A phenylalanine on one helix of the target, a sulfotransferase from Ciona intestinalis, offers its ring to all three binding loops of the nanobody studied here. Structures and binding outcomes alike are computed, and none is measured.

The target sequence is: MDLKKLVAENEDVFENMKSLFTMKFDPVADELETYNGVEMQAVFKPYFAKYAYENYNPKENDVLLVTYPKCGTNWTAEMLAELMYTEEEKEFWKSFLALAILESGPTIQKYEILNQIKTRNYLISHQPAMNINIEKYLKNKAKIVFVYRNPKDVAVSFFHFQKKIAPPQFRCDDWNEYVKMFME

The starting nanobody is: EVQLVESGGGLVQPGGSLRLSCAASGFTSSSYIQAWFRQAPGKEREGVSGIFLPVGYPYYADSVKGRFTISSDNAKNTVYLQMNSLRPEDTAVYYCARLTFEWYGGGGPFPFQYWGKGTLVTVSS

Folding the sequences together gives this model.
Amino acid sequence: MDLKKLVAENEDVFENMKSLFTMKFDPVADELETYNGVEMQAVFKPYFAKYAYENYNPKENDVLLVTYPKCGTNWTAEMLAELMYTEEEKEFWKSFLALAILESGPTIQKYEILNQIKTRNYLISHQPAMNINIEKYLKNKAKIVFVYRNPKDVAVSFFHFQKKIAPPQFRCDDWNEYVKMFME
Amino acid sequence: EVQLVESGGGLVQPGGSLRLSCAASGFTSSSYIQAWFRQAPGKEREGVSGIFLPVGYPYYADSVKGRFTISSDNAKNTVYLQMNSLRPEDTAVYYCARLTFEWYGGGGPFPFQYWGKGTLVTVSS
């Protein structure tokens, strides 16, 4: 699907997103200091992590990438995007990267906007598994990719994930070919 | 090292036109939201217009729809705001702002990260 068509199909989403361009976070975002004992920094808020756990309903074929900070996130995120998207789809989704982190704001209205996007969402979280509503993702036929610290562990986990969950056109069944692709 | 520099402000009569430019330098991301804000004396800064890039989708505050047009020239790293049918209430300092993203999540649509110093637009007889 070309970029013009993707934009046209989601014009109402772009119009609604203007409500998110604010100088301020929602004041309630600071009411919660931790979520299940996890403190968060800067724009990442326990309030939004808890809200997403309880209220966000991923769409079918959505993908959530769960990483520890400073654990190869950029490399893994880019590799997964290359597996999931054509170049035009990737450029389209980049327009929504401001919404991509589950535990960031500025308001809870972003979660409704994410559900309005007509294509699958590619989201990111730095939360531990206990703060991720894994069952809801599986129930809605969305996918979760967990990234560990060790690059070898990351490659092994993603190899098994892509064999099990990735669409056939992105699947790689040969470990040696997979390792080459992962390392590029 | 990153910079946003506004230009094109000035004094203009009601009904006139001005074209503001926001030249960007030092940025490496190709995905971003670029916006114009304005602040009139004694008022809070308010959003005027923005553009989602690279898709090129524009948005406008209700008070400027039909009169202002935002556009971009990616080869020159410049975003423009064409302001037509100017009114005295459009008098303000206009600021260019940019919100950029990285894949691993540099933030949400919280305060725009980068700001220019502003350019004054005065609409008066």

Numbering runs sequentially along each chain, not by an antibody scheme. That phenylalanine is the target's Phe21, initially met by the binder's Ile33 (CDR1), Phe52 and Tyr59 (CDR2), and Pro109 and Phe112 (CDR3). Each candidate makes replacements in the incumbent, the best binder so far, and is compared with it.

## Candidate 1

Ile33 to Phe, Val55 to Gln and Pro109 to Met would impair recognition of the target: true? True, predicted recognition suffers greatly.

Ile33 originally touches the target's Phe21, Pro109 its Phe21, Ala98 and Pro106, and Val55 in CDR2 its Leu3, Val7, Phe14 and Ser95. No reliable pose emerges for the candidate. Crowding around the ring or a polar amide in a greasy patch could be responsible, but the effects cannot be separated.

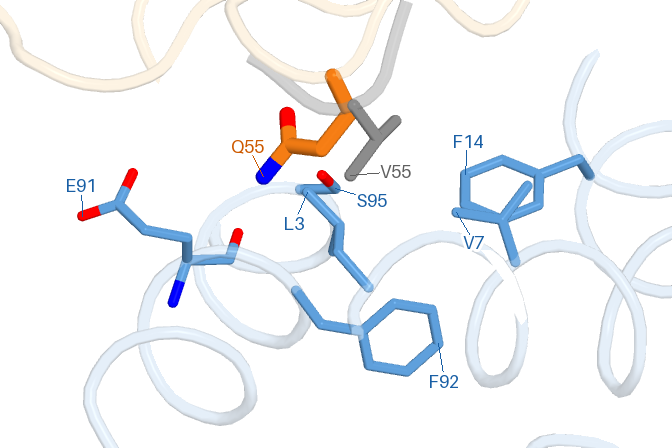
Val55 to Gln, laid onto the earlier pose near the target's Leu3, Val7 and Phe14, with the old side chain gray, the new one orange and target residues blue. The close-ups each come from a single predicted structure, whose polar contacts are dashed; the text follows the consensus of the predictions, so the two can differ.

## Candidate 2

Does binding go up, down or stay flat after Tyr57 to Lys? The prediction is roughly flat.

This CDR2 tyrosine lies against the target's Val7, Glu11, Phe14 and Glu15, hydrogen bonding to the last. Lysine keeps Phe14 and forms a salt bridge with Glu11, perhaps offsetting the lost contacts.

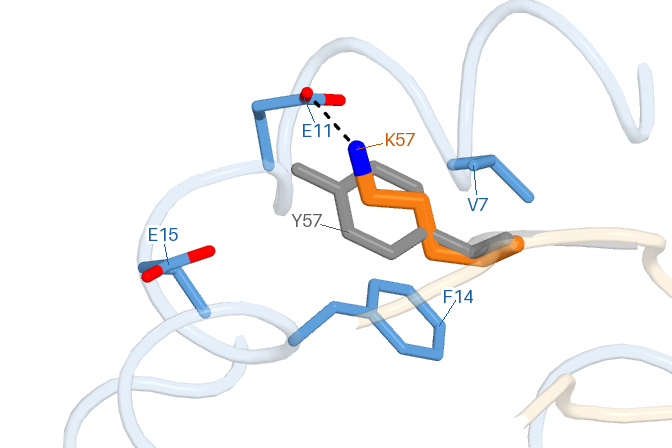
Tyr57 to Lys beside the target's Glu11, Phe14 and Glu15.

## Candidate 3

What is the verdict on Tyr57 to Gln? No real change in binding is expected.

Glutamine retains the target's Val7 and Phe14 but neither glutamate, while the binder's framework Glu44 gains a salt bridge to the target's Lys24. Position 57 appears to need neither a ring nor a charge.

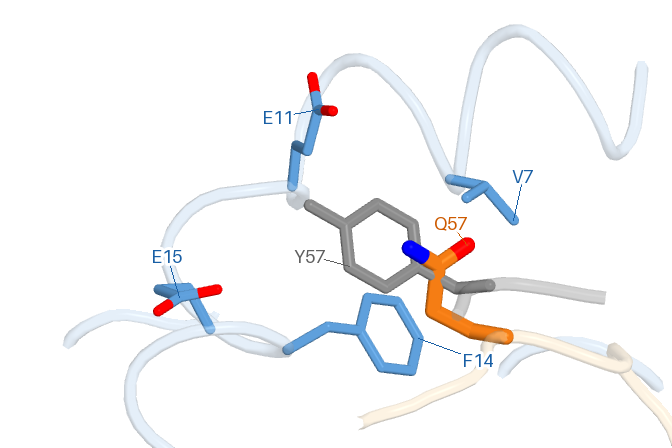
Tyr57 to Gln near the target's Val7, Glu11 and Phe14.

## Candidate 4

Does Phe110 to Lys gain or lose affinity? Neither; modelled affinity is about the same.

This CDR3 ring only grazes the target's Thr22, Phe25 and Val43, and lysine finds no lasting partner. There is probably little to lose.

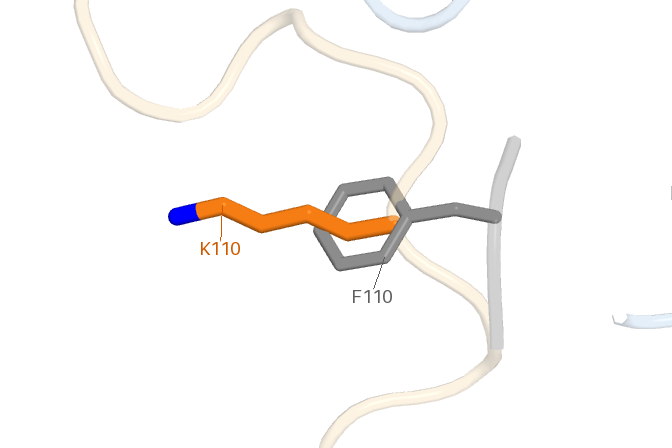
Phe110 to Lys, with the old binder laid onto the new pose and no target residue near enough to draw.

## Candidate 5

Is it true that Pro54 to Arg would impair recognition? No, predicted recognition improves, and this becomes the incumbent.

The CDR2 proline rests against the target's Glu91, whereas arginine forms a salt bridge with it, a plausible source of the gain. In CDR1, Ser31 gives up its packing and backbone hydrogen bond with the target's Lys94, while Tyr32 settles against that lysine and Leu97.

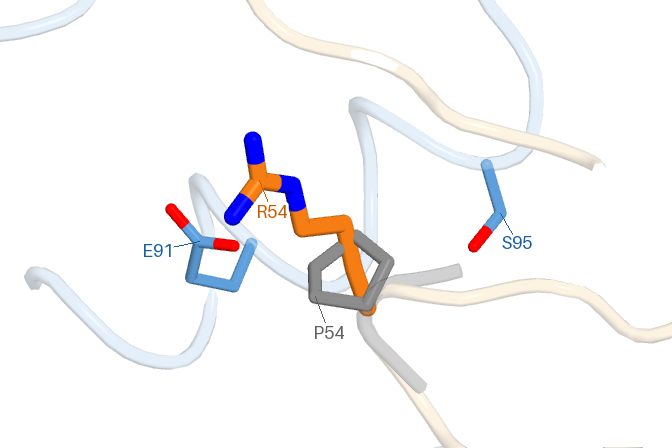
Pro54 to Arg beside the target's Glu91 and Ser95.

## Candidate 6

Up, down or flat after Tyr32 to Val, Trp103 to Asp and Gly108 to Pro? Computed binding is essentially flat.

Val32 exchanges the target's Lys94 and Leu97 for Ser95. In CDR3, Trp103 spreads across a surface including the target's Ala77, Trp93, Leu97 and Tyr122, but aspartate touches only Asn74. Pro108 brushes the target's Val43, where glycine had no steady partner. Either the tryptophan's broad contact matters little, or the other replacements compensate.

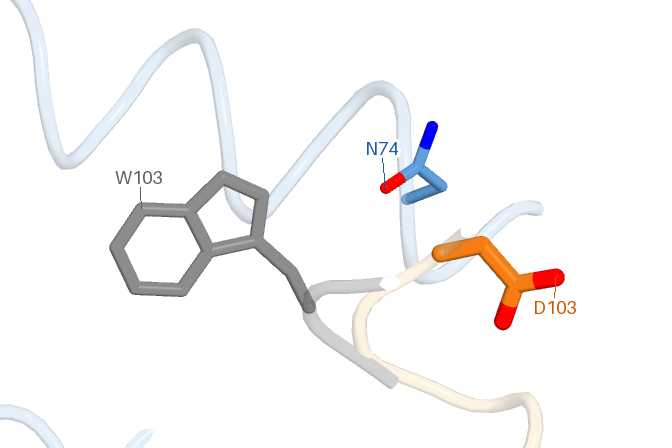
Trp103 to Asp near the target's Asn74, with the old binder laid onto the new pose.

## Candidate 7

What is the verdict on Tyr32 to Val, Arg54 to Ala and Gly108 to Pro? Favorable: stronger binding is predicted, and the incumbent now carries all three.

Ala54 gives up the salt bridge but fits against the target's Glu91 and Lys94. Val32 again moves to the target's Ser95, which the binder's Phe52 now also reaches. Pro108 skims the target's Phe25, Val43 and Ser104, and may stiffen CDR3. Smaller side chains might let the loops sit closer, though no single replacement can take the credit.

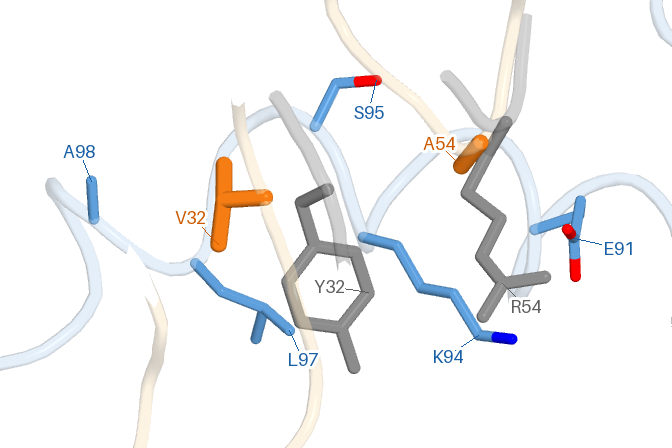
Arg54 to Ala and Tyr32 to Val near the target's Glu91, Lys94 and Ser95.

## Candidate 8

Does Tyr104 to Trp gain or lose affinity? Neither, by prediction.

Both CDR3 rings lie against the target's Lys70. The binder's Trp103 adds a backbone hydrogen bond with the target's His126, to no evident benefit.

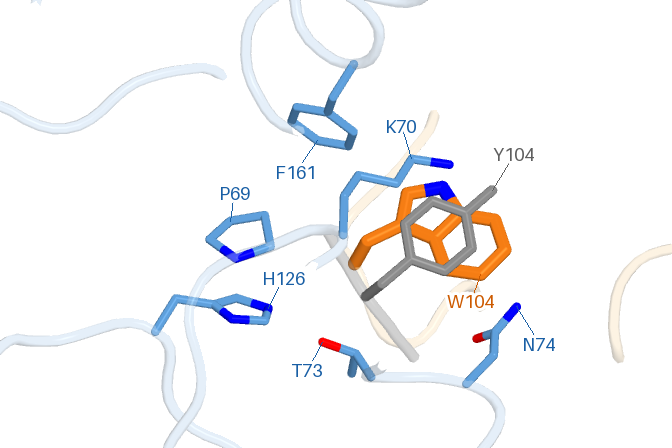
Tyr104 to Trp near the target's Lys70 and His126.

## Candidate 9

Would Val55 to Leu, Tyr59 to Met and Leu99 to Phe impair recognition? Yes, the predicted loss is large.

Leu55 keeps the target's Leu3, Val7 and Phe14, and Met59 adds Phe21 to the tyrosine's contact with Lys18. In CDR3, Phe99 retains the target's Ala98 but loses Phe21. The binder's Phe52 also leaves that ring, and Ala54 leaves the target's Glu91 and Lys94. Added bulk may pry a close fit apart.

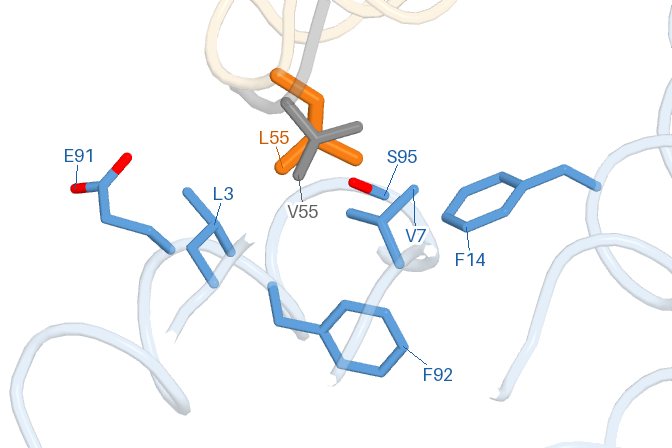
Val55 to Leu among the target's Leu3, Val7 and Phe14.

## Candidate 10

Does binding rise, fall or hold after Ala54 to Arg, Val55 to Ile and Gly107 to Asn? Predicted binding falls.

Arg54 restores the salt bridge with the target's Glu91 but also brings its charge near the positive Lys94. Ile55 keeps valine's partners, and Asn107 in CDR3 loses glycine's faint touch on the target's Val43. Repulsion or crowding may contribute, but arginine helped earlier in place of proline, so it is not inherently unsuitable.

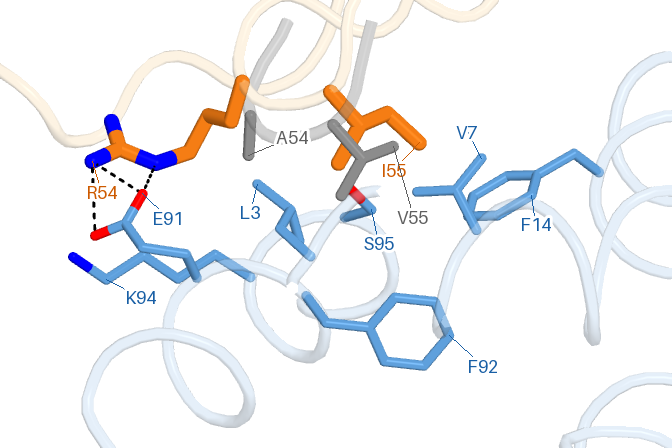
Val55 to Ile and Ala54 to Arg near the target's Phe14, Glu91 and Lys94.

## Candidate 11

What is the verdict on Ser30 to Lys, Phe52 to Met and Phe101 to Arg? Strongly unfavorable: much weaker binding is predicted.

In the incumbent, Ser30 in CDR1 grazes the target's Leu97, Phe52 covers its Phe14, Met17, Phe21 and Ser95, and Phe101 in CDR3 meets its Leu97 and Ile101. The candidate has no dependable pose. Removing two rings and adding positive charges by a hydrophobic surface could explain this.

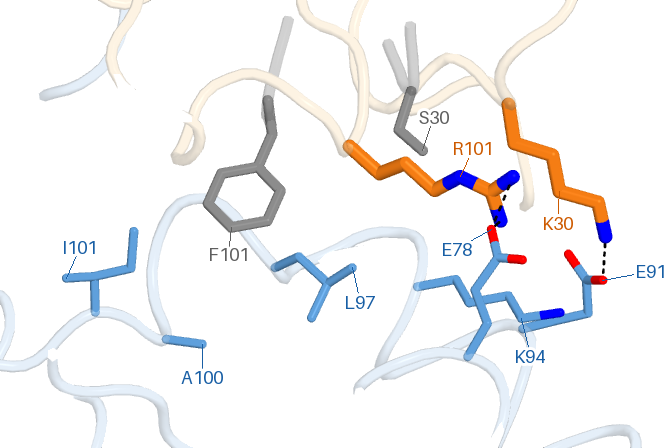
Phe101 to Arg and Ser30 to Lys near the target's Lys94, Leu97 and Ile101.

## Candidate 12

Does Phe112 to Leu gain or lose affinity? It loses modelled affinity.

The CDR3 phenylalanine touches the target's Phe21, while leucine holds no steady contact. The pose shifts, and the binder's Leu99, Trp103 and Tyr104 lose the target's Phe21, Asn74 and Lys70, respectively. This lone replacement suggests that the ring helps position the whole loop.

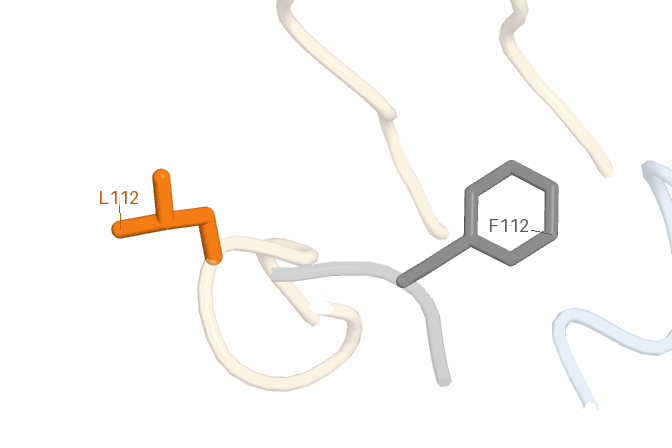
Phe112 to Leu, with the old binder laid onto the new pose and no target residue within drawing range.

## Candidate 13

Tyr104 to Phe, Pro108 to Ser and Phe112 to Ile would impair recognition: true? True, predicted recognition declines.

Phe104 moves from the target's Lys70 to Ala77 and Glu78, while Ser108 and Ile112 have no lasting partners. Again the pose shifts and the binder's Leu99 leaves the target's Phe21. This fits a need for the ring at 112, although the other replacements may contribute.

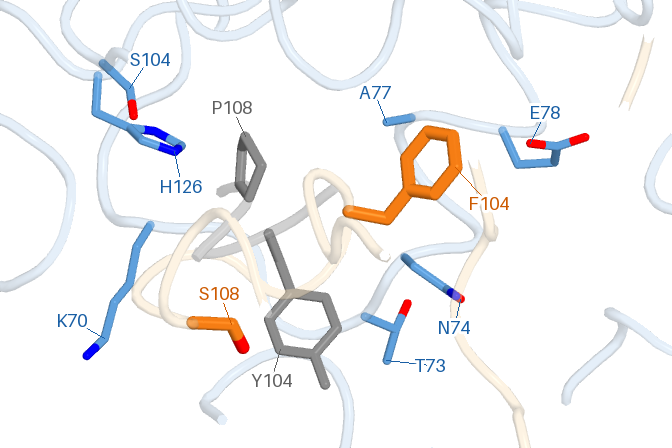
Tyr104 to Phe and Pro108 to Ser, with the target's Lys70, Ala77, Glu78 and Ser104.

## Candidate 14

Up, down or flat after Ser30 to Ala? Expected binding stays flat.

Both small side chains merely brush the target's Leu97, so the hydroxyl appears dispensable.

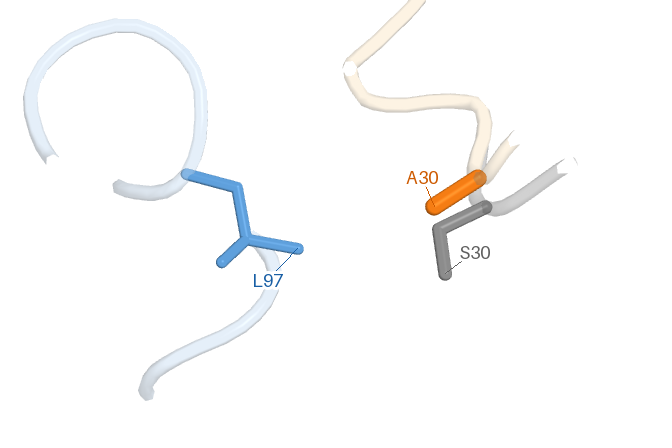
Ser30 to Ala beside the target's Leu97.

## Candidate 15

What is the verdict on Trp103 to Leu? Indifferent: computed binding hardly changes.

Leucine keeps the target's Asn74 and Ile124 while releasing Ala77, Leu97 and Tyr122, and the binder's Tyr104 gains the target's Thr73. The large ring seems less important than its reach suggests.

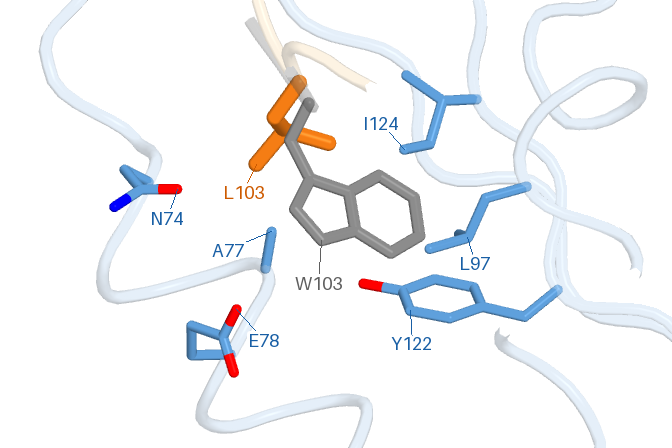
Trp103 to Leu near the target's Asn74, Tyr122 and Ile124.

## Candidate 16

Does Leu99 to Val gain or lose affinity? Neither; predicted affinity is roughly conserved.

The shorter valine only just reaches leucine's partners, the target's Phe21 and Ala98. The binder's Phe52 also leaves Phe21, but Pro111 moves onto it, perhaps compensating.

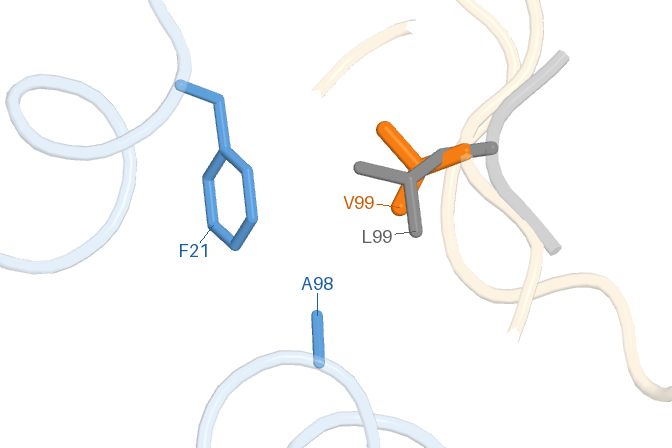
Leu99 to Val beside the target's Phe21 and Ala98.

## Candidate 17

Is it true that Ala54 to Trp, Tyr57 to Asn and Phe101 to Met would impair recognition? It is, and the predicted decline is steep.

Trp54 keeps the target's Glu91 and Lys94. Asn57 retains Phe14 but loses Val7 and the hydrogen bond to Glu15, while Met101 holds Leu97 but not Ile101. The binder's Val55 also slips off the target's Leu3. Since position 57 tolerated earlier changes, bulk at 54 or the missing ring at 101 are likelier causes, though neither is isolated.

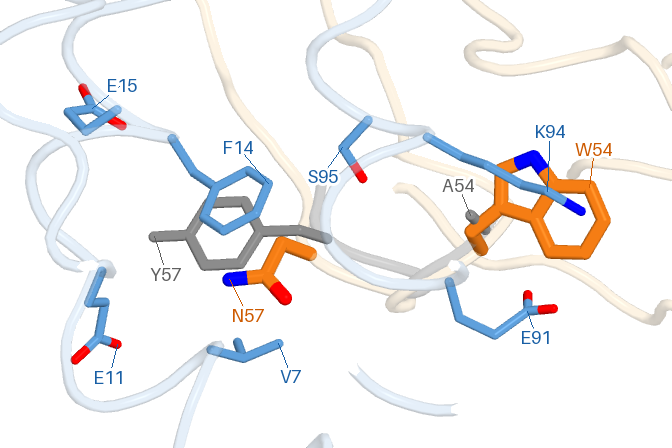
Ala54 to Trp and Tyr57 to Asn near the target's Phe14, Glu15, Glu91 and Lys94.

## Candidate 18

Does binding go up, down or stay flat after Phe110 to Leu? It is predicted to stay about level.

In this incumbent, Phe110 lies against the target's Phe21 and Pro106, whereas leucine only skims Phe25. The contacts do not explain why that loss costs so little.

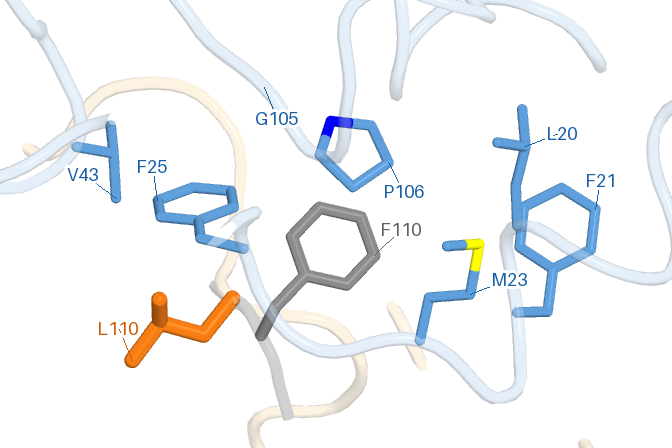
Phe110 to Leu near the target's Phe21, Phe25 and Pro106.

## What the target wants

The best design is candidate 7, which differs from the start by Tyr32 to Val, Pro54 to Ala and Gly108 to Pro. Its predicted binding is far better than the start's, with moderate confidence in the modelled interface.

Its sequence is: EVQLVESGGGLVQPGGSLRLSCAASGFTSSSVIQAWFRQAPGKEREGVSGIFLAVGYPYYADSVKGRFTISSDNAKNTVYLQMNSLRPEDTAVYYCARLTFEWYGGGPPFPFQYWGKGTLVTVSS

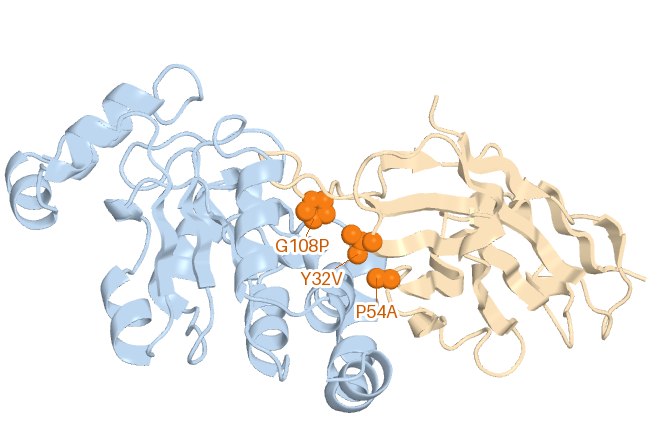
The final complex, with the target pale blue, the binder pale orange and side chains that differ from the start as orange spheres.

The predictions favor a close hydrophobic fit around the target's Phe21 and Phe14. The clearest requirement is the binder's aromatic Phe112 against Phe21. Its Ile33 and Phe52 at that same ring, Val55 against the target's Leu3, Val7 and Phe14, and Phe101 against Leu97 and Ile101 also look worth keeping, though they change only in combinations. Compact Val32 and Ala54 near the target's Glu91, Lys94 and Ser95 are favored as a set with Pro108.

Binder positions 30, 57, 99, 103, 104 and 110 tolerate the single replacements tried, and a salt bridge alone does not guarantee a predicted gain. The predictions argue against trading the ring at 112 for an aliphatic side chain, and against combinations that crowd the hydrophobic center or put polar and charged groups into it.